An arginine, a tyrosine and a few small hydrophobic side chains make an awkward set of partners for one binder. The site considered here, on the strands and loops of a KOW domain-containing protein from Halalkalibacter, has all of them, mixed with polar groups. A nanobody has to cover the greasy parts while replacing the hydrogen bonds that the polar ones would otherwise make with water.

The target sequence: MSDVAEKPEINIQIDDRVEVTKGEYKGEKATVINVYNNTIAVNFDAITQQDGSNLRTVVKHDSYKKITG

The starting nanobody, 117 residues long: QVQLVESGGGLVQSGDSLRLSCTASGRTSDIAIMGWYRQAPGKRRELVADIVGNYPPAYADSVKGRFTISRDNTKDTVYLQMNSLKPEDTAVYYCNAKDDLYAREYWGKGTQVTVSS

Structure prediction before any mutation:
């Protein structure tokens, strides 16, 4: 239940929360909406587009960290 | 590495329907997000709809209930079914894709939709 494996692995799934750590959106928080081999697709909390919708984009696996909230 | 070709635009009357298609070619197995944007004269490009895996599609508030984005089983083609068209829907509609492999964004050349009153 609270066991943590020694080897690092990407433990990310849909609806997880992340913070972007590199690039244009560094520091922004998002919800994971899909998981791919090289990236996750995310929906940002605070970045909105011209129509008022939240921005959806892809983020490489080395460019985010899992967060709480 | 991905090319997007839109089709289905045209001149229609208010209240009519149109169906836009966007066919992707090249490295299409790596496409993560596909969607439609539009740009009217003198306005900024805005999202119309996008589709990401099995997650619910996103829609602009101005098109909810009238437009539907869908994808074929191959995931190489997305459609935009546009019902109850209004003059304010007049714009160039662009297909957009974001890939998984390189996290890059691709745009089509656009297709004109003109809705007369």
């Amino acid at each position: 239940m609270s066991d943590v494996a020694e080897k690092p692995e990407i433990n990310i799934q849909i609806d997880d929360r992340v913070e972007v750590t590199k690039g244009e959106y560094k520091g922004e928080k998002a919800t994971v909406i899909n998981v791919y081999n090289n990236t996750i697709a995310v929906n940002f909390d605070a970045i909105t587009q011209q129509d008022g919708s939240n921005l959806r984009t892809v983020v490489k696996h080395d460019s985010y960290k899992k967060i709480t909230g | 590495q991905v090319q997007l070709v839109e089709s289905g635009g045209g001149l229609v009357q208010s209240g009519d329907s149109l169906r836009l298609s966007c066919t992707a070619s090249g490295r299409t197995s790596d496409i993560a997000i596909m969607g439609w944007y539009r740009q009217a004269p003198g306005k900024r490009r805005e999202l119309v709809a996008d589709i990401v895996g099995n997650y619910p599609p996103a829609y602009a508030d101005s098109v909810k209930g009238r437009f539907t984005i869908s994808r074929d089983n191959t995931k190489d083609t997305v459609y935009l079914q546009m019902n109850s068209l209004k003059p304010e829907d007049t714009a160039v509609y662009y297909c957009n894709a974001k890939d998984d492999l390189y996290a890059r964004e691709y745009w089509g050349k656009g297709t004109q939709v003109t809705v007369s009153s």

All structures and effects described here came from computation, and none from experiment. Residues are numbered sequentially along each chain, without an antibody numbering scheme. Each mutant was built on the best design so far, called the parent, and compared with it.

The first mutant was Y55->F + A58->Q, both in CDR2. Y55 lay against target I14 and I33 and hydrogen-bonded to D15, while A58 touched target R56. Predicted affinity decreased. F55 touched target I33 and R56 but had no hydroxyl to offer D15. Q58 reached target S53 and R56 and bonded to the N54 backbone, a gain that may have been too small to offset the losses at position 55.

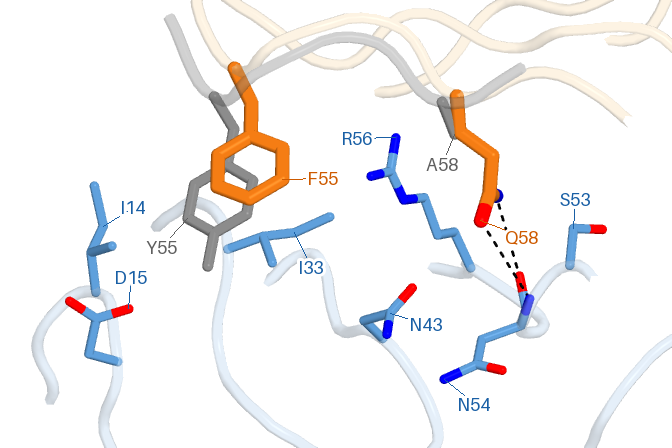
Y55->F + A58->Q near target D15, I33, N54 and R56, with old side chains in gray, new ones in orange and target residues in blue. Dashes in these pictures mark polar contacts in a single prediction; the text follows the consensus of the predictions, so the two can differ.

A32->N + G53->V enlarged two small residues. A32, in CDR1, rested on target Y36 and made a backbone hydrogen bond to it, and G53, in CDR2, grazed target N34 and Y36. The pair was predicted to weaken binding greatly. No reliable pose emerged, so crowding around the target's tyrosine is only a plausible guess.

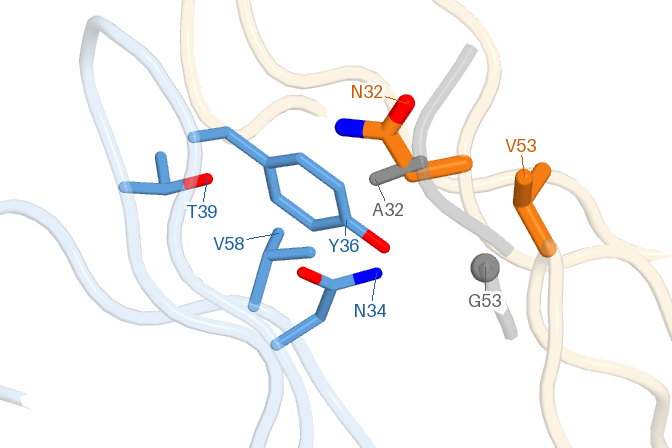
A32->N + G53->V beside target N34, Y36, T39 and V58.

A32->Y + Y55->I put a ring in place of the alanine on target Y36, and removed the ring that met target I14, D15 and I33. This mutant was predicted to bind much more weakly and could not be placed with confidence. Added bulk at 32, lost contacts at 55 or both could have been responsible.

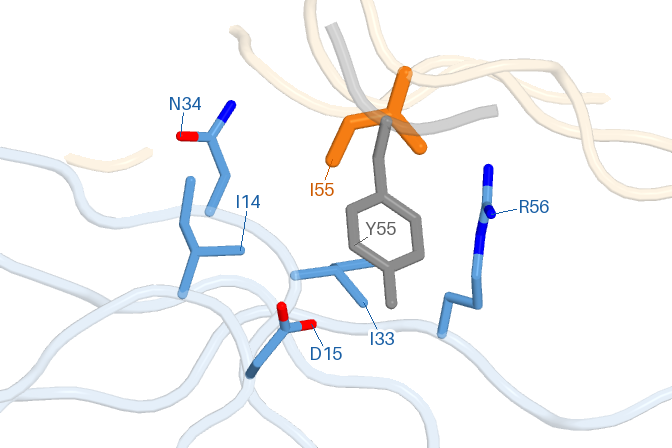
Y55->I with target I14, D15, I33, N34 and R56.

In V52->I + L101->A, the CDR2 valine had been touching target I33, and the CDR3 leucine only brushed target N38. Predicted affinity fell. I52 spread across target I33, A41 and R56, while A101 stayed marginal. However, binder I33 lost target A41, and the hydrogen bonds from binder Y55 to target D15 and binder P56 to target R56 disappeared. The extra carbon at 52 may have displaced its neighbors.

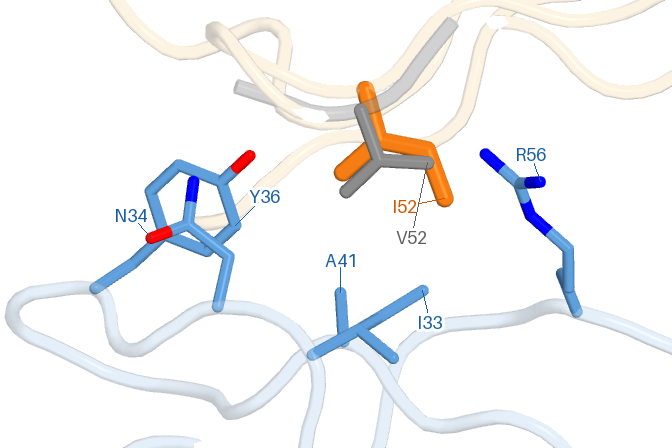
V52->I among target I33, N34, Y36, A41 and R56.

A58->V + A103->S replaced two alanines, one against target R56 and the other, in CDR3, against target K60. Predicted affinity dropped sharply. V58 still met the arginine, but S103 only skimmed target T39, V58 and K60. A hydroxyl may suit the lysine's hydrocarbon stem poorly, though the contacts do not explain so large a loss.

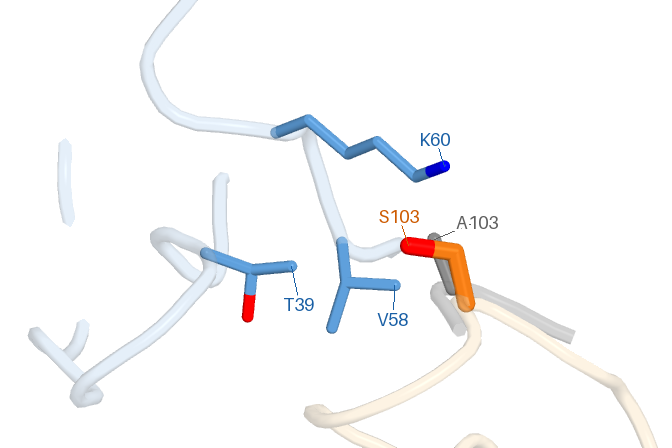
A103->S near target T39, V58 and K60.

V52->I + D99->L combined the change beside target I33 with one at a CDR3 aspartate that hardly reached target V58. The mutant was predicted to bind far more weakly. I52 touched target I33 and R56, and L99 gained nothing. Again binder I33 lost target A41 and binder Y55 lost its bond to target D15. The aspartate may also have helped to shape CDR3.

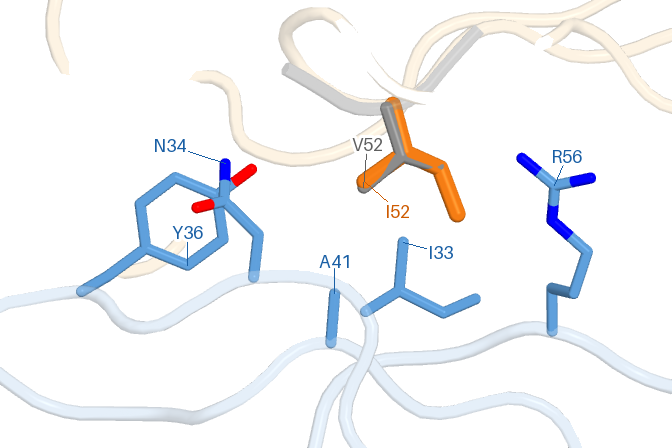
V52->I with target I33, A41 and R56 nearby.

V52->I + G53->P altered adjacent residues, the valine on target I33 and the glycine at the edge of target N34 and Y36. The changes were predicted to weaken binding. I52 met target I33 and N34, and P53 made a backbone hydrogen bond to that asparagine. Yet binder Y55 lost target I14 and D15, and binder I33 lost target A41, suggesting that the new contacts cost more useful ones.

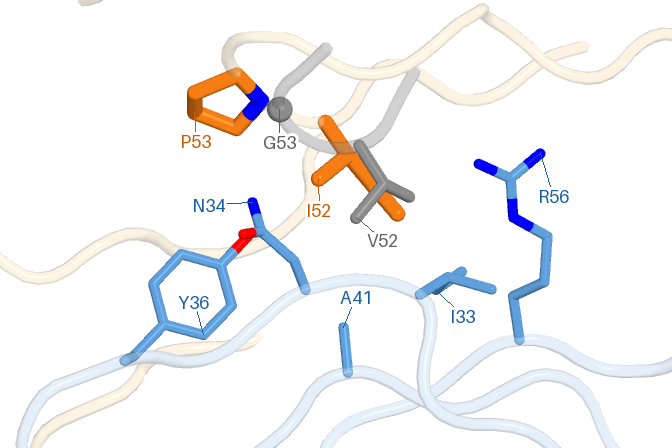
V52->I + G53->P alongside target I33, N34 and Y36.

A32->M + D50->S lengthened the side chain on target Y36 and removed the CDR2 carboxylate that formed a salt bridge with target R56. Predicted affinity decreased greatly, and there was no dependable pose to inspect. Serine cannot balance an arginine's charge, and methionine may not fit at 32, but the two effects could not be separated.

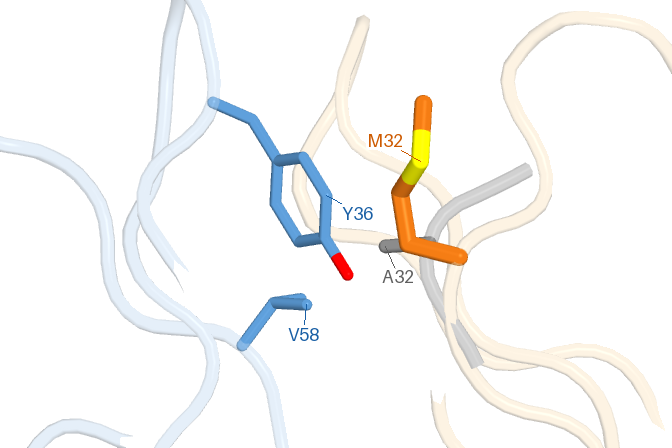
A32->M next to target Y36 and V58.

A58->Q + K98->Y changed the alanine on target R56 and a CDR3 lysine lying against target T57. This mutant was predicted to bind more tightly and became the parent. Q58 again touched target S53 and R56 and bonded to the N54 backbone, while Y98 covered target T57 and V58. Binder D30 gained target Y36 and binder I33 gained target R56, although framework R44 lost target Q50. A broad ring probably suits this uncharged stretch of strand better than lysine does, and the glutamine may have helped too.

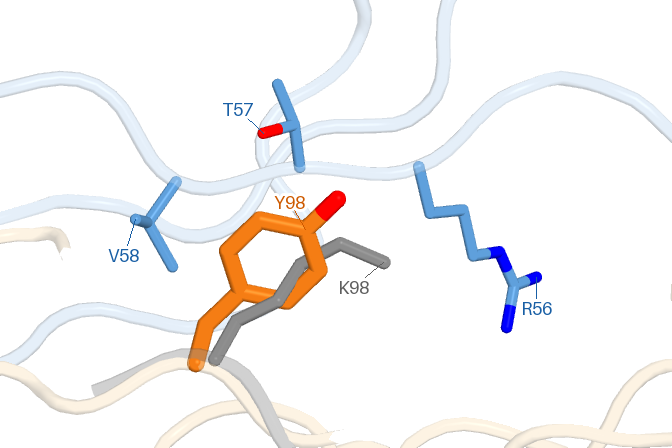
K98->Y against target R56, T57 and V58.

On that parent, D30->Y + D50->E enlarged the CDR1 aspartate touching target Y36 and the aspartate paired with target R56. The pair was predicted to weaken binding severely, leaving no trustworthy pose. Glutamate keeps the charge, so perhaps the salt bridge depended on side-chain length, or perhaps the new ring at 30 did not fit.

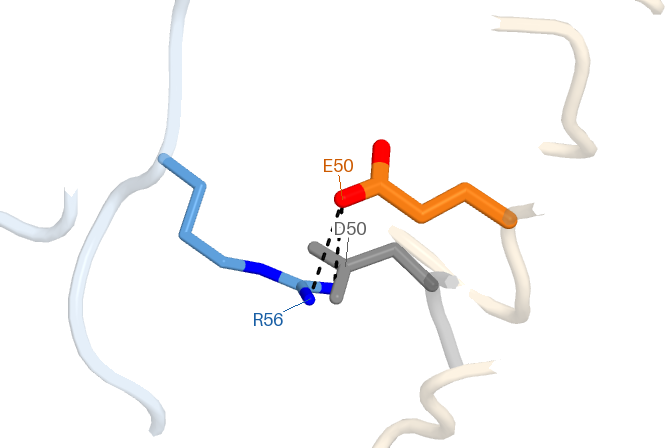
D50->E and target R56.

I33->A + P56->L trimmed the binder's CDR1 isoleucine, which contacted target A41, R56, T57 and V58, and replaced a CDR2 proline that by now only grazed target R56. Predicted affinity fell steeply, and the complex could not be modelled reliably. Alanine would probably leave a hollow over the target's hydrophobic patch, though the leucine may have contributed.

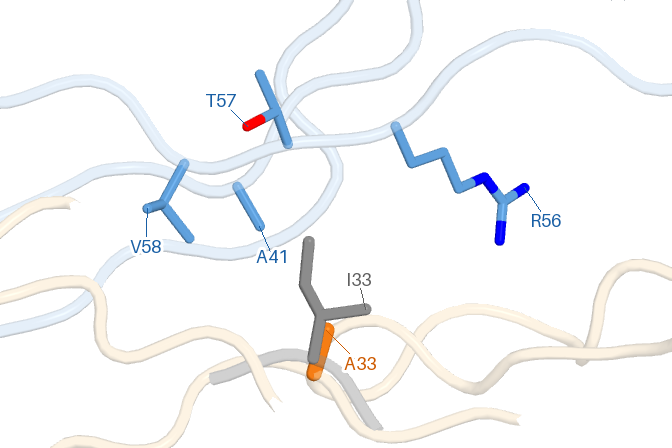
I33->A laid onto the parent's pose, with target A41, R56, T57 and V58.

P56->A + Y102->D changed two residues in faint contact, the proline with target R56 and the CDR3 tyrosine with target K60. Predicted affinity increased, and both changes were carried forward. A56 made a backbone hydrogen bond to target R56, and binder V52 gained target A41 and R56. Binder Y55 traded its contacts with target I14, D15 and I33 for a bond to the backbone of that isoleucine. Alanine may have let CDR2 settle differently. D102 remained peripheral, although its charge could favor the nearby target lysine.

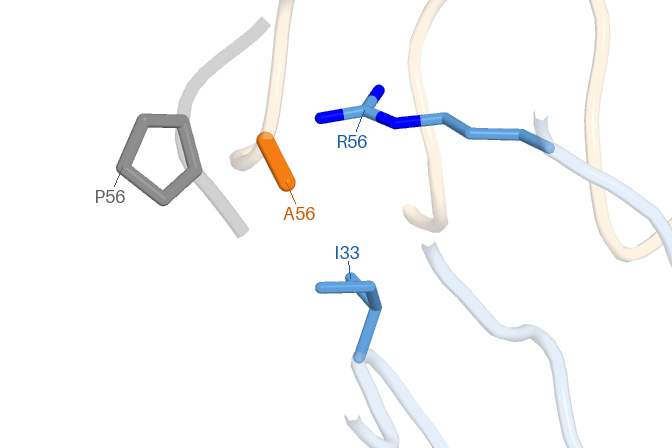
P56->A near target I33 and R56.

V52->I + Y55->F revisited two earlier changes. In this parent V52 touched target I33, A41 and R56, while Y55 lay on target N34 and hydrogen-bonded to it and to the target I33 backbone. The pair was predicted to strengthen binding and gave the next parent. I52 kept the valine's partners, and F55 stayed on target N34 without the hydrogen bonds. Both changes had previously coincided with losing the bond to target D15. With that bond already gone, fuller hydrophobic packing may have come at less cost.

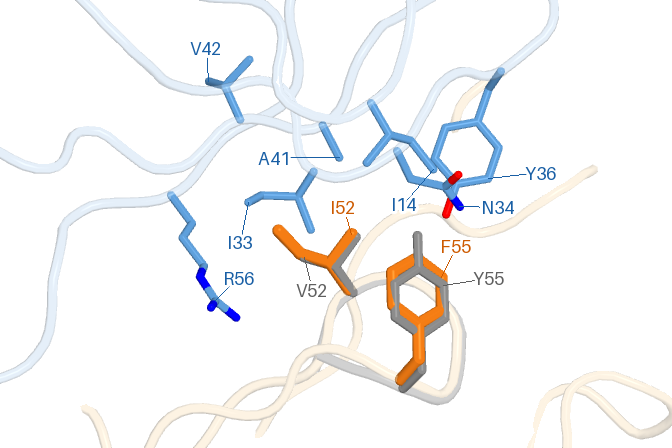
V52->I + Y55->F among target I33, N34, A41 and R56.

A32->V + A56->P replaced two alanines that made backbone hydrogen bonds, to target Y36 and R56 respectively. The mutant was predicted to bind much more weakly, with no convincing pose. A branched side chain may have crowded the target's tyrosine, and restoring proline may have undone the arrangement of CDR2.

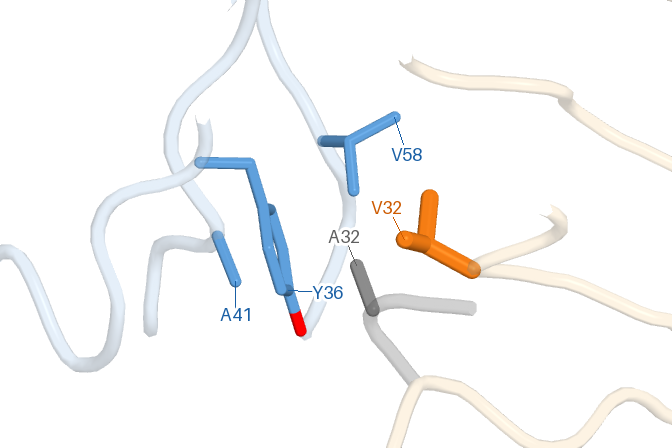
A32->V beside target Y36, A41 and V58.

A56->P + Y98->K restored two starting residues, replacing the alanine bonded to target R56 and the tyrosine now resting on target V58. Predicted affinity decreased sharply. P56 barely reached target R56, and K98 lay against target T57. Binder D30 and I33 also lost target Y36 and R56, contacts that had arrived with the mutant that introduced Y98. This supports keeping A56 and Y98 without showing which mattered more.

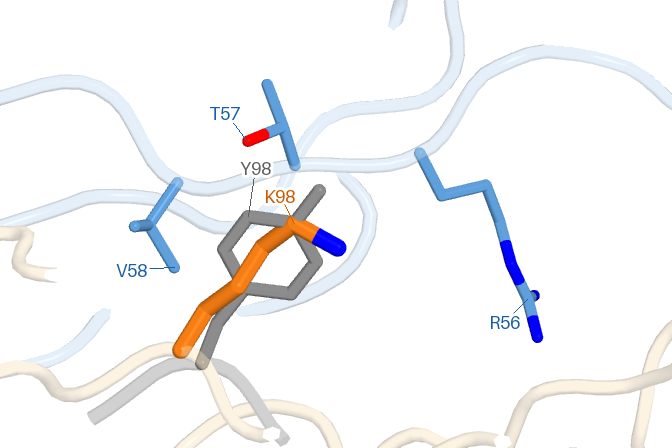
Y98->K with target R56, T57 and V58.

A32->V + F55->N changed the alanine bonded to target Y36 and the ring on target N34. The changes were predicted to weaken binding greatly. V32 still touched the tyrosine but lost the backbone bond, and N55 made no lasting contact. Binder D30 came away from target Y36, and binder I33 from target A41 and R56, as though the valine had pushed CDR1 out of position.

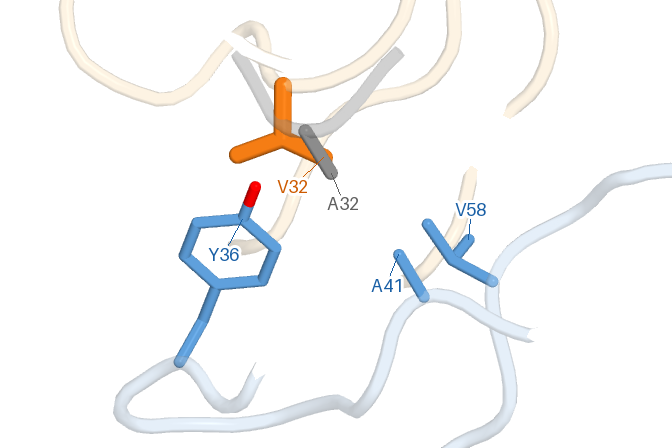
A32->V in the neighborhood of target Y36, A41 and V58.

Q58->P + A103->S removed the glutamine that engaged target S53, R56 and the N54 backbone, along with the alanine on target K60. Predicted affinity was far lower, and the pose was uncertain. Proline cannot donate the glutamine's hydrogen bond and may have distorted the backbone. Serine at 103 had also appeared in an earlier large loss, so either change could have been at fault.

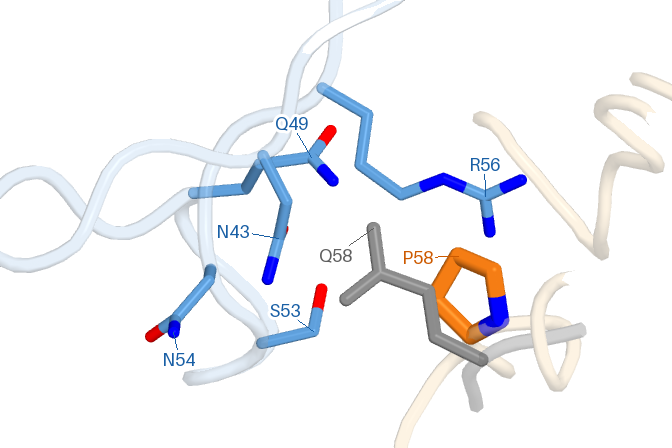
Q58->P near target N43, Q49, S53, N54 and R56.

The best design overall carried V52->I + Y55->F + P56->A + A58->Q + K98->Y + Y102->D. It was predicted to bind far more tightly than the starting nanobody, with a confidently modelled interface.

Its sequence: QVQLVESGGGLVQSGDSLRLSCTASGRTSDIAIMGWYRQAPGKRRELVADIIGNFAPQYADSVKGRFTISRDNTKDTVYLQMNSLKPEDTAVYYCNAYDDLDAREYWGKGTQVTVSS

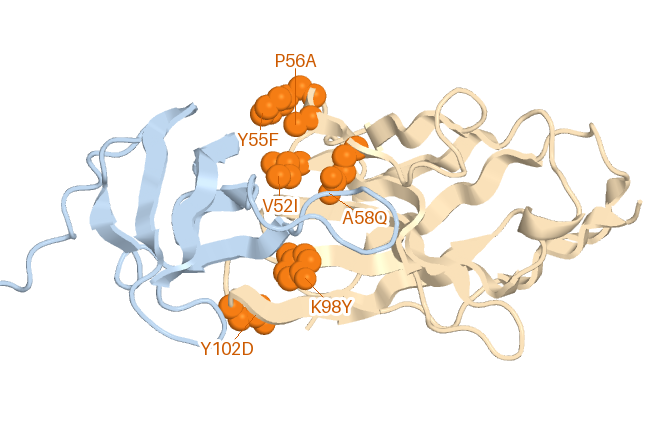
The whole final complex, with the target in pale blue, the binder in pale orange and side chains that differ from the start as orange spheres.

The predictions favor a binder that surrounds target R56, with an aspartate at 50 for the salt bridge, an alanine at 56 for a backbone hydrogen bond, and a glutamine at 58 that also reaches the target N54 backbone. Beside these they favor hydrophobic cover: isoleucines at binder 33 and 52 over the patch formed by target I33, A41, T57 and V58, a tyrosine at 98 on target V58, and an aromatic ring at 55 on target N34. I52 and F55 were favored only together, after the other retained changes were in place.

Around target Y36, the preferred binder keeps a small alanine at 32 and retains D100, which hydrogen-bonds to target N38 and T39 but was never varied. Alanine also remains the choice at 103, against target K60. The predictions argue against enlarging binder position 32, shrinking 33, replacing D50, putting proline at 56 or 58, or putting serine at 103. Because every mutant carried two changes, each of these preferences is an inference, and the warning against bulk at 32 has the most repeated support.